# Mutating an antibody Fv against the UPF0145 protein W823_26935

The surface this antibody covered was one face of a helix, the short loop and strand that follow it, and a neighbouring stretch near the N-terminus where arginines give way to hydrophobic residues. It belongs to the UPF0145 protein W823_26935 from Actinomycetes, and the sequence used may be a single domain. Every structure here, and every gain, loss or tie in binding, was a computational estimate rather than a measurement.

Target sequence: MMGRRRIVSFMIIVTTNDIPGYRITYTFGECFGLTVRSRNIGSNLGAGFKAMAGGELKGVTQLLHDCRQEALQRLATEAQQRGANAVVAFRFETTEFGGTGIEVCAYGTAVGVEALPGTTPPA

Starting Fv: VH: EVQLVESGPGLVKPSETLSLTCTVSRFSVRNFSQTWIRQPPGKGLEWIGGIDPRGDTYYSSWAKSRVTISVDTSKNQFSLKLSSVTAADTAVYYCARVLDSYFGPSASIDLWGQGTLVTVSS VL: DIQMTQSPSSLSASVGDRVTITCQSIKSADDISVGWYQQKPGKAPKLLIYEASNLLSGVPSRFSGSGSGTDFTLTISSLQPEDFATYYCAGYDDDTDLFTFGQGTKVEIK

The predicted pose of the binder on its target:
Amino acid sequence: MMGRRRIVSFMIIVTTNDIPGYRITYTFGECFGLTVRSRNIGSNLGAGFKAMAGGELKGVTQLLHDCRQEALQRLATEAQQRGANAVVAFRFETTEFGGTGIEVCAYGTAVGVEALPGTTPPA
Amino acid sequence: EVQLVESGPGLVKPSETLSLTCTVSRFSVRNFSQTWIRQPPGKGLEWIGGIDPRGDTYYSSWAKSRVTISVDTSKNQFSLKLSSVTAADTAVYYCARVLDSYFGPSASIDLWGQGTLVTVSS
Amino acid sequence: DIQMTQSPSSLSASVGDRVTITCQSIKSADDISVGWYQQKPGKAPKLLIYEASNLLSGVPSRFSGSGSGTDFTLTISSLQPEDFATYYCAGYDDDTDLFTFGQGTKVEIK
């Protein structure tokens, strides 16, 4: 028998203050996940040339996408450790560090939620 | 503070069923996967099995024939039954919480009970 | 079930030493999730590192993990008195949803 794939995370993360169909039953407080990347992105000749042409920098786009996913994963992990099954008011924040790197922070409020009658959990 | 507590008889006779309950506080068993691990005295950790929020169970290959893991959401508890025990089943038994990945299918065991010794003896 | 082969089984080290413990799996880093656990005598294990390299919140930064191919490594950059313990790796196989622990590595004071 083939092995069974596990459903990816039971955590719900939203940018809103509530989740339709769910009731917040407990608040664990603020929660965040960080990642920091080197400023050497975009310093090579290829990245500089594409920026001058105004087109998409696919290598930089992929790196920034990966940074956001990593920060979000760390937010979800921190929320889980506290016992939360949801994060509300989720936001990203980005900051440059004096020439050394770029920080990506995912943050929000870690909460416990329960489905209201008739609510089907997201797939 | 203690969030998972194992309970049950500390002594079990050979051929009988070992039965343990894990009482959970500060999080809901409905929202997390749970697992059982054992450690024979002076030996390493041995994973037994687990149960996820949908109620699906997973067992190590040695456990499949003798182990049942179940959950009682109304009591916020989950349990282990191990049938036909022998002296080789003498161990400290831990209940624990599974930490899931948000994007990938990965897991680890982040929160452990203190463990309870179960001795199999006549 | 996957197999996790951990080495060494024990080691002796002094405070301040760099310590490296390895764990090997038949499956590559792309197909399993490796965690590292610390256990002191009479206590439950405690998770240090998840997904091979991610340090759990509250774990000292001298602990680090890495994984490449079938090889996974726990490193303690400067051993402290509280780090004398037994360390376990465990692999989670996402095809079967099964965990397997390595045999453990006892880190002792020299």

Numbering is sequential along each chain. Antibody residues carry HC (heavy chain) or LC (light chain), and residues without a prefix belong to the target.

In the starting model, CDR-H3 lay along the helix from Q69 to Q81 and also reached R6, M11 and I13. CDR-H1 covered the end of the helix and G83 to N85, while CDR-H2 met I7 and F10. The light chain touched T77, Q81 and R6. Each variant was made from the incumbent, meaning the best design up to that point, and compared with it.

## 1. HC S101G

HC S101G was predicted to bind about as well as the starting design, which remained the incumbent. The CDR-H3 serine had hydrogen-bonded to Q73, whereas glycine made no stable contact. HC P53 also left F10, and HC F103 lost its backbone hydrogen bond to Q73. Meanwhile LC Y50 gained a hydrogen bond to T77 and LC D94 a salt bridge with R4, so the gains may have offset the losses.

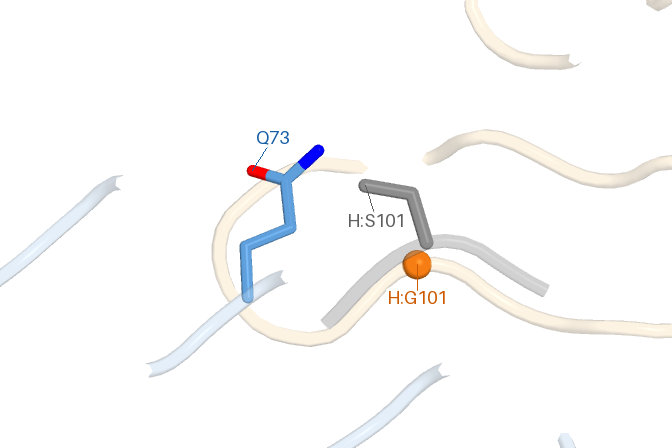
HC S101G beside Q73, with the old side chain in gray, the new one in orange and target residues in blue. These views use one predicted model apiece and draw its polar contacts as dashes; the text goes by what most predictions agree on, which may be fewer bonds.

## 2. HC V98N

With HC V98N, the Fv was predicted to bind far worse, and the mutation was dropped. The CDR-H3 valine had only grazed Q80, and the variant could not be placed reliably on the target. So slight a contact does not explain the loss. One possibility is that the branched, hydrophobic valine supported the shape of the loop in a way that polar asparagine could not.

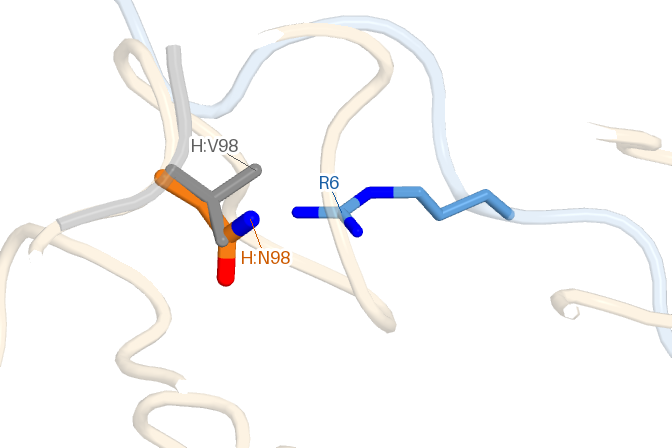
HC V98N near R6, with the variant laid onto the earlier design's pose.

## 3. HC F103P

HC F103P was predicted to bind far worse and was discarded. The phenylalanine in CDR-H3 had rested against Q69 and L72, with its backbone hydrogen-bonded to Q73. No dependable binding arrangement emerged for the proline version. Proline offers less hydrophobic reach, lacks an amide hydrogen and restricts the backbone, so it probably disturbed both the packing and the way the loop followed the helix.

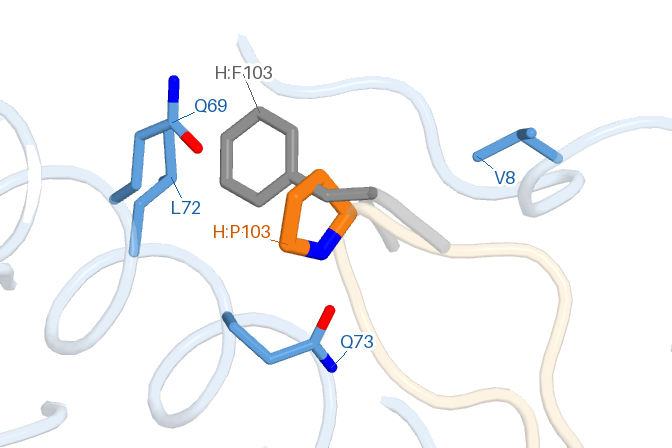
HC F103P with V8, Q69, L72 and Q73, the variant superimposed on the earlier design's pose.

## 4. HC D100F

Predicted binding was essentially unchanged by HC D100F, so the incumbent stayed. The CDR-H3 aspartate had formed a salt bridge with R6. Phenylalanine gave that up and leaned against S9, while the backbone hydrogen bond to Q80 survived. This suggested that the salt bridge was replaceable, perhaps because an exposed ion pair gains little in competition with water.

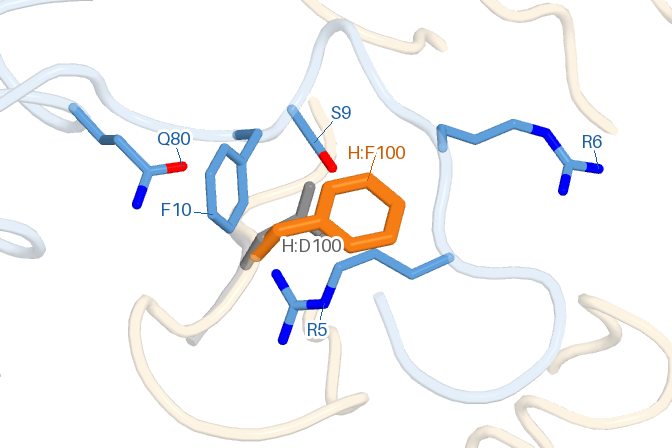
HC D100F among R5, R6, S9, F10 and Q80.

## 5. HC D56W + HC D100W + LC Y92E

The combination HC D56W + HC D100W + LC Y92E was predicted to bind worse and was not kept. HC D56 in CDR-H2 had made no lasting contact, HC D100 had engaged R6 and Q80, and LC Y92 in CDR-L3 had brushed R6. The variant's position on the target was too uncertain to read new contacts. The bulky tryptophans or the lost tyrosine ring could have been responsible, but their effects could not be separated.

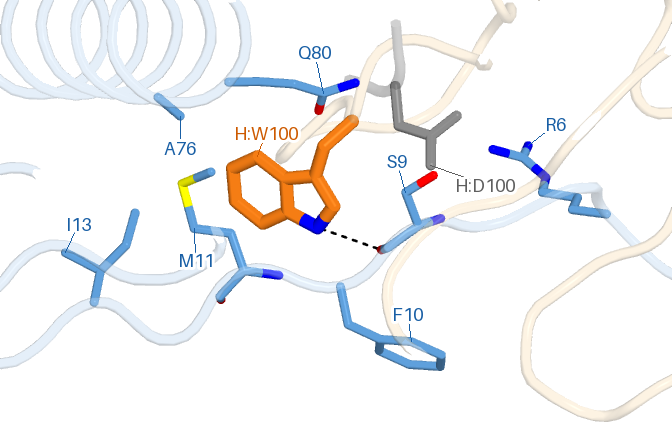
HC D100W with R6, S9, F10, M11, I13, A76 and Q80.

## 6. HC R26S

HC R26S made no appreciable difference to predicted binding and was left behind. This CDR-H1 arginine had only skimmed F28 and R82, and serine made no persistent contact. A position so far out on the rim apparently had little to lose.

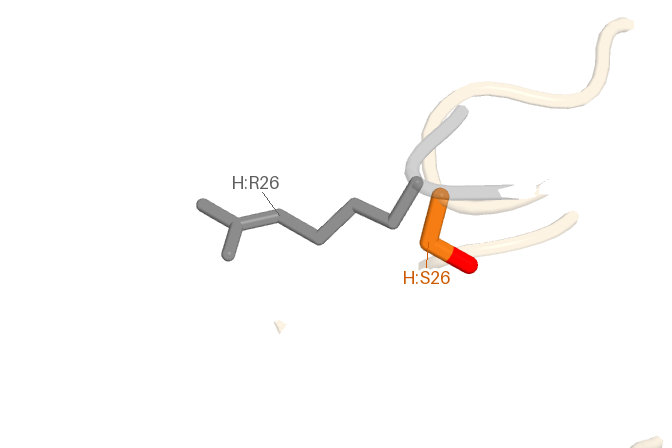
HC R26S, with no target residue close enough to be drawn.

## 7. HC F32I + HC P53I + LC D95N

Together, HC F32I + HC P53I + LC D95N were predicted to bind worse, and the incumbent held. HC F32 in CDR-H1 had covered Q80, G83 and A84, HC P53 in CDR-H2 had sat against F10, and LC D95 in CDR-L3 had lightly touched R4. The variant gave no trustworthy pose. A flat ring may suit the small residues at the helix end better than a branched isoleucine, and replacing proline may have loosened CDR-H2, but no mutation was tested alone.

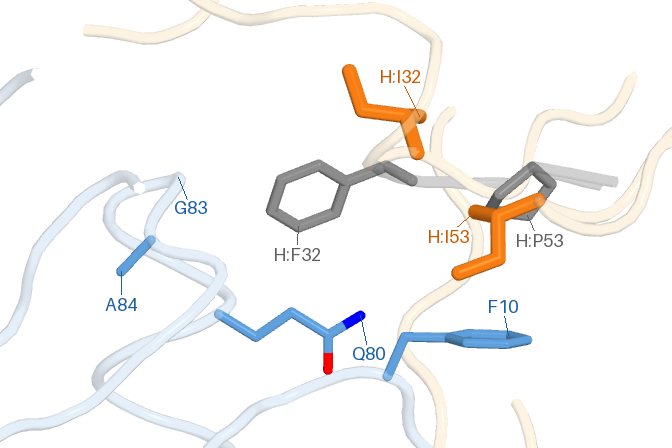
HC F32I + HC P53I with F10, Q80, G83 and A84.

## 8. HC F103I + LC N54Y + LC D94A

HC F103I + LC N54Y + LC D94A was predicted to bind better and became the new incumbent. At HC 103, isoleucine preserved the contacts with Q69 and L72 and the backbone hydrogen bond to Q73, and it also pressed against Q73. In CDR-L2, LC N54 had hardly reached R74, whereas tyrosine lay across E70, Q73 and R74. In CDR-L3, the alanine gave up the faint contacts of LC D94 with R5 and R6.

Elsewhere, HC S101 gained a backbone hydrogen bond to S9, and LC Y50 gained a hydrogen bond to T77. Fuller coverage of the helix was a plausible reason for the gain, since long polar side chains have aliphatic stems that a ring can lie on. This variant alone could not assign the credit.

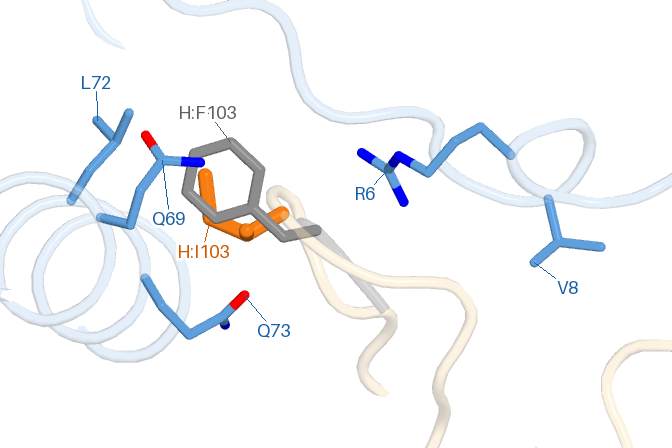
HC F103I with R6, V8, Q69, L72 and Q73.

## 9. HC G104S

Adding HC G104S gave a design that was predicted to bind better, and it took over as incumbent. Neither glycine nor serine at this CDR-H3 position made steady contact with the target, and HC R97 lost its packing against Q81. The contacts therefore did not account for the improvement. Serine allows fewer backbone conformations than glycine and may have steadied the loop.

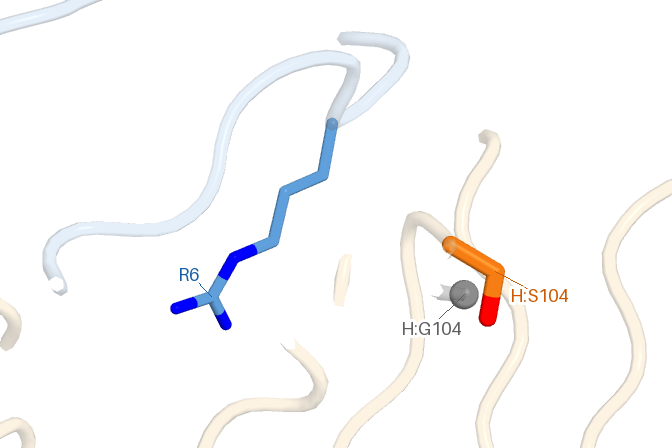
HC G104S near R6.

## 10. HC R30H

HC R30H left predicted binding about level, so the arginine was retained. In the incumbent, this CDR-H1 residue had formed a salt bridge with E114, which the shorter, mostly neutral histidine did not replace with any stable contact. As with HC D100F, an ion pair appeared to be dispensable.

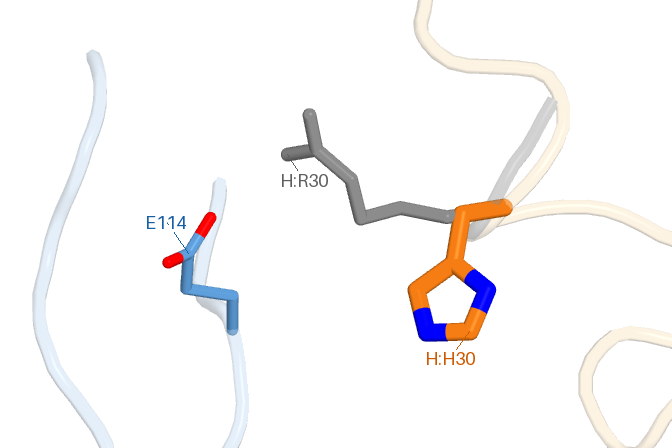
HC R30H and E114.

## 11. HC S101D

The variant carrying HC S101D was predicted to bind far worse and was rejected. The serine had hydrogen-bonded to Q73 and, through its backbone, to S9. With aspartate, the complex could not be modelled with confidence. Glycine had been tolerated here, so losing the hydroxyl was an unlikely cause. More probably, a larger, charged group fitted poorly between the helix and the N-terminal stretch.

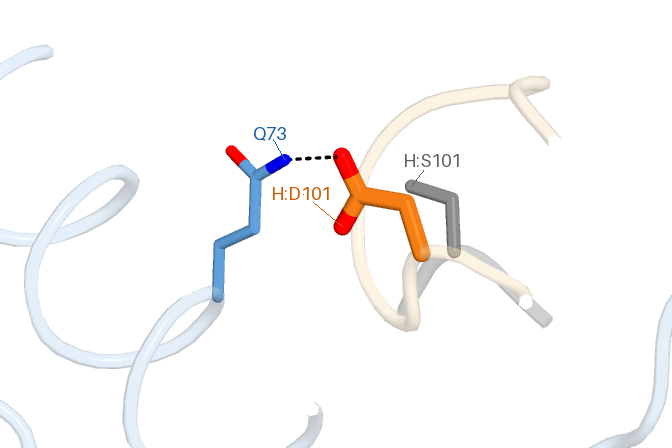
HC S101D beside Q73.

## 12. HC L99G

After HC L99G, the Fv was predicted to bind far worse, and the incumbent kept its leucine. That CDR-H3 side chain had nestled against T77 and Q80, and the glycine variant had no well-defined placement. The mutation removed a hydrophobic cover from the helix and made the backbone more flexible, either of which could have unsettled the loop.

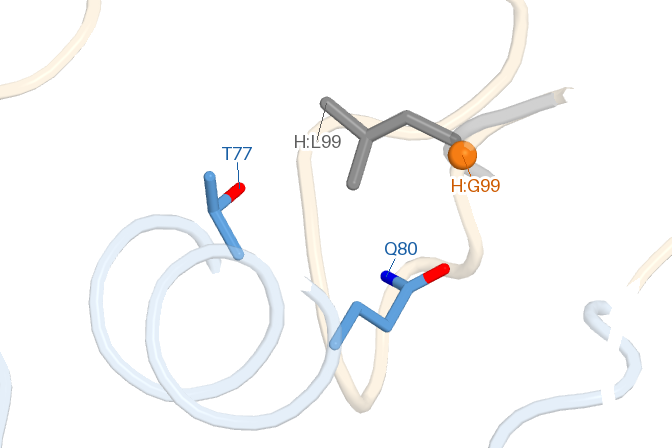
HC L99G with T77 and Q80, the variant overlaid on the earlier design's pose.

## 13. LC Y54S

LC Y54S was predicted to bind worse, so the tyrosine stayed. Its ring had spanned E70, Q73 and R74, while serine held no steady contact. LC Y50 also lost its packing against Q73, and a new hydrogen bond from HC D100 to Q80 did not compensate. This single mutation supported the idea that the tyrosine contributed to the gain in variant 8, although it did not show what the other two mutations there had done.

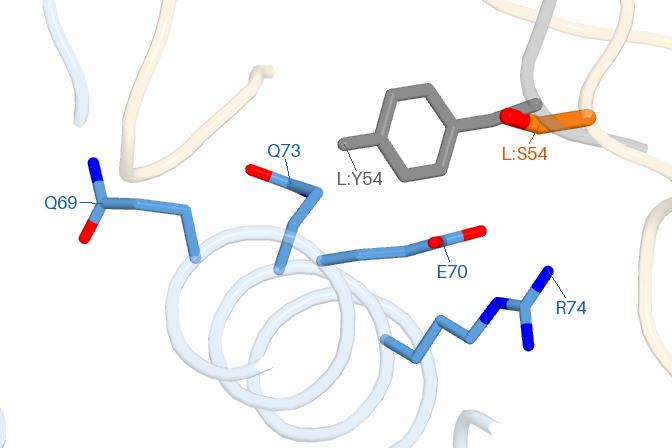
LC Y54S with Q69, E70, Q73 and R74.

## 14. HC S101G

HC S101G, now made on the updated incumbent, was predicted to bind better and was carried forward. Glycine gave up the serine's hydrogen bond to Q73 but kept the backbone bond to S9. LC E51 came against Q73 and HC R97 regained its packing with Q81, while HC L99 left T77 and LC Y50 left Q73.

The same mutation had been neutral in variant 1, so its value depended on the background. With HC I103 and LC Y54 now against Q73, the hydroxyl may have become redundant, and removing it may have let the loop settle. The mixed contact changes did not establish this.

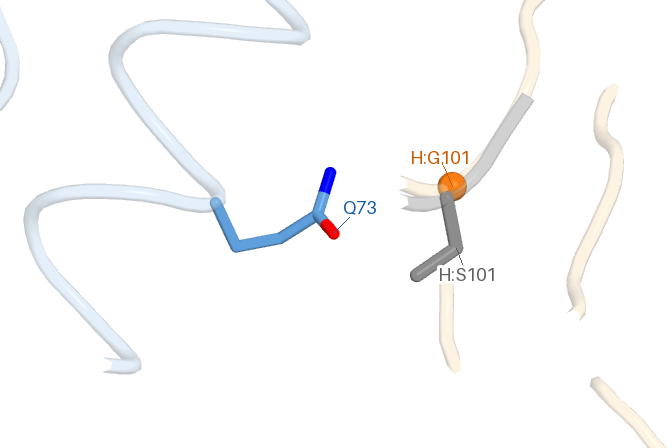
HC S101G next to Q73.

## The final design and what this target wants

The best design overall was variant 14, carrying HC S101G + HC F103I + HC G104S + LC N54Y + LC D94A. It was predicted to bind far better than the starting Fv, with moderate confidence in the modelled interface.

Final Fv: VH: EVQLVESGPGLVKPSETLSLTCTVSRFSVRNFSQTWIRQPPGKGLEWIGGIDPRGDTYYSSWAKSRVTISVDTSKNQFSLKLSSVTAADTAVYYCARVLDGYISPSASIDLWGQGTLVTVSS VL: DIQMTQSPSSLSASVGDRVTITCQSIKSADDISVGWYQQKPGKAPKLLIYEASYLLSGVPSRFSGSGSGTDFTLTISSLQPEDFATYYCAGYDADTDLFTFGQGTKVEIK

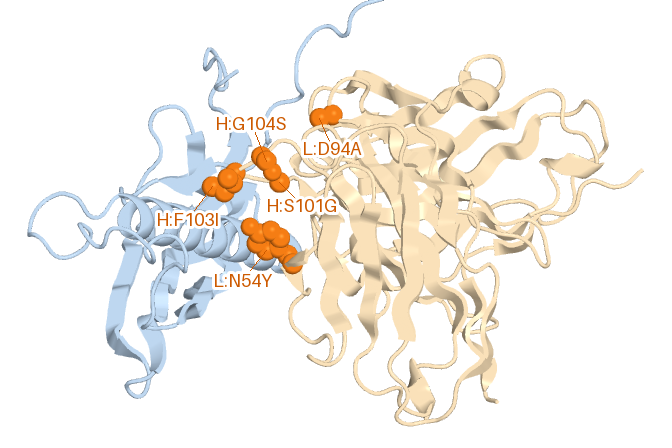
The whole final complex, with the target in pale blue, the binder in pale orange and the side chains that differ from the start as orange spheres.

The predictions favored broad side-chain coverage of the helix, supported by backbone hydrogen bonds from CDR-H3 to S9, Q73 and Q80. That meant leucine at HC 99 against Q80, a sizeable hydrophobic residue at HC 103 against Q69 and L72, and tyrosine at LC 54 across E70, Q73 and R74. HC Y102 lay against M11, I13, L72 and A76 and looked central, though it was never mutated. HC F32 and HC P53 covered the helix end and F10, but were changed only as part of a group.

Within CDR-H3, the models preferred valine to asparagine at HC 98, a small uncharged residue at HC 101, and serine to glycine at HC 104. The salt bridges to R6 and E114 could each be given up at little predicted cost. The changes to avoid, by these predictions, were asparagine at HC 98, glycine at HC 99, aspartate at HC 101, proline at HC 103 and shrinking the tyrosine at LC 54.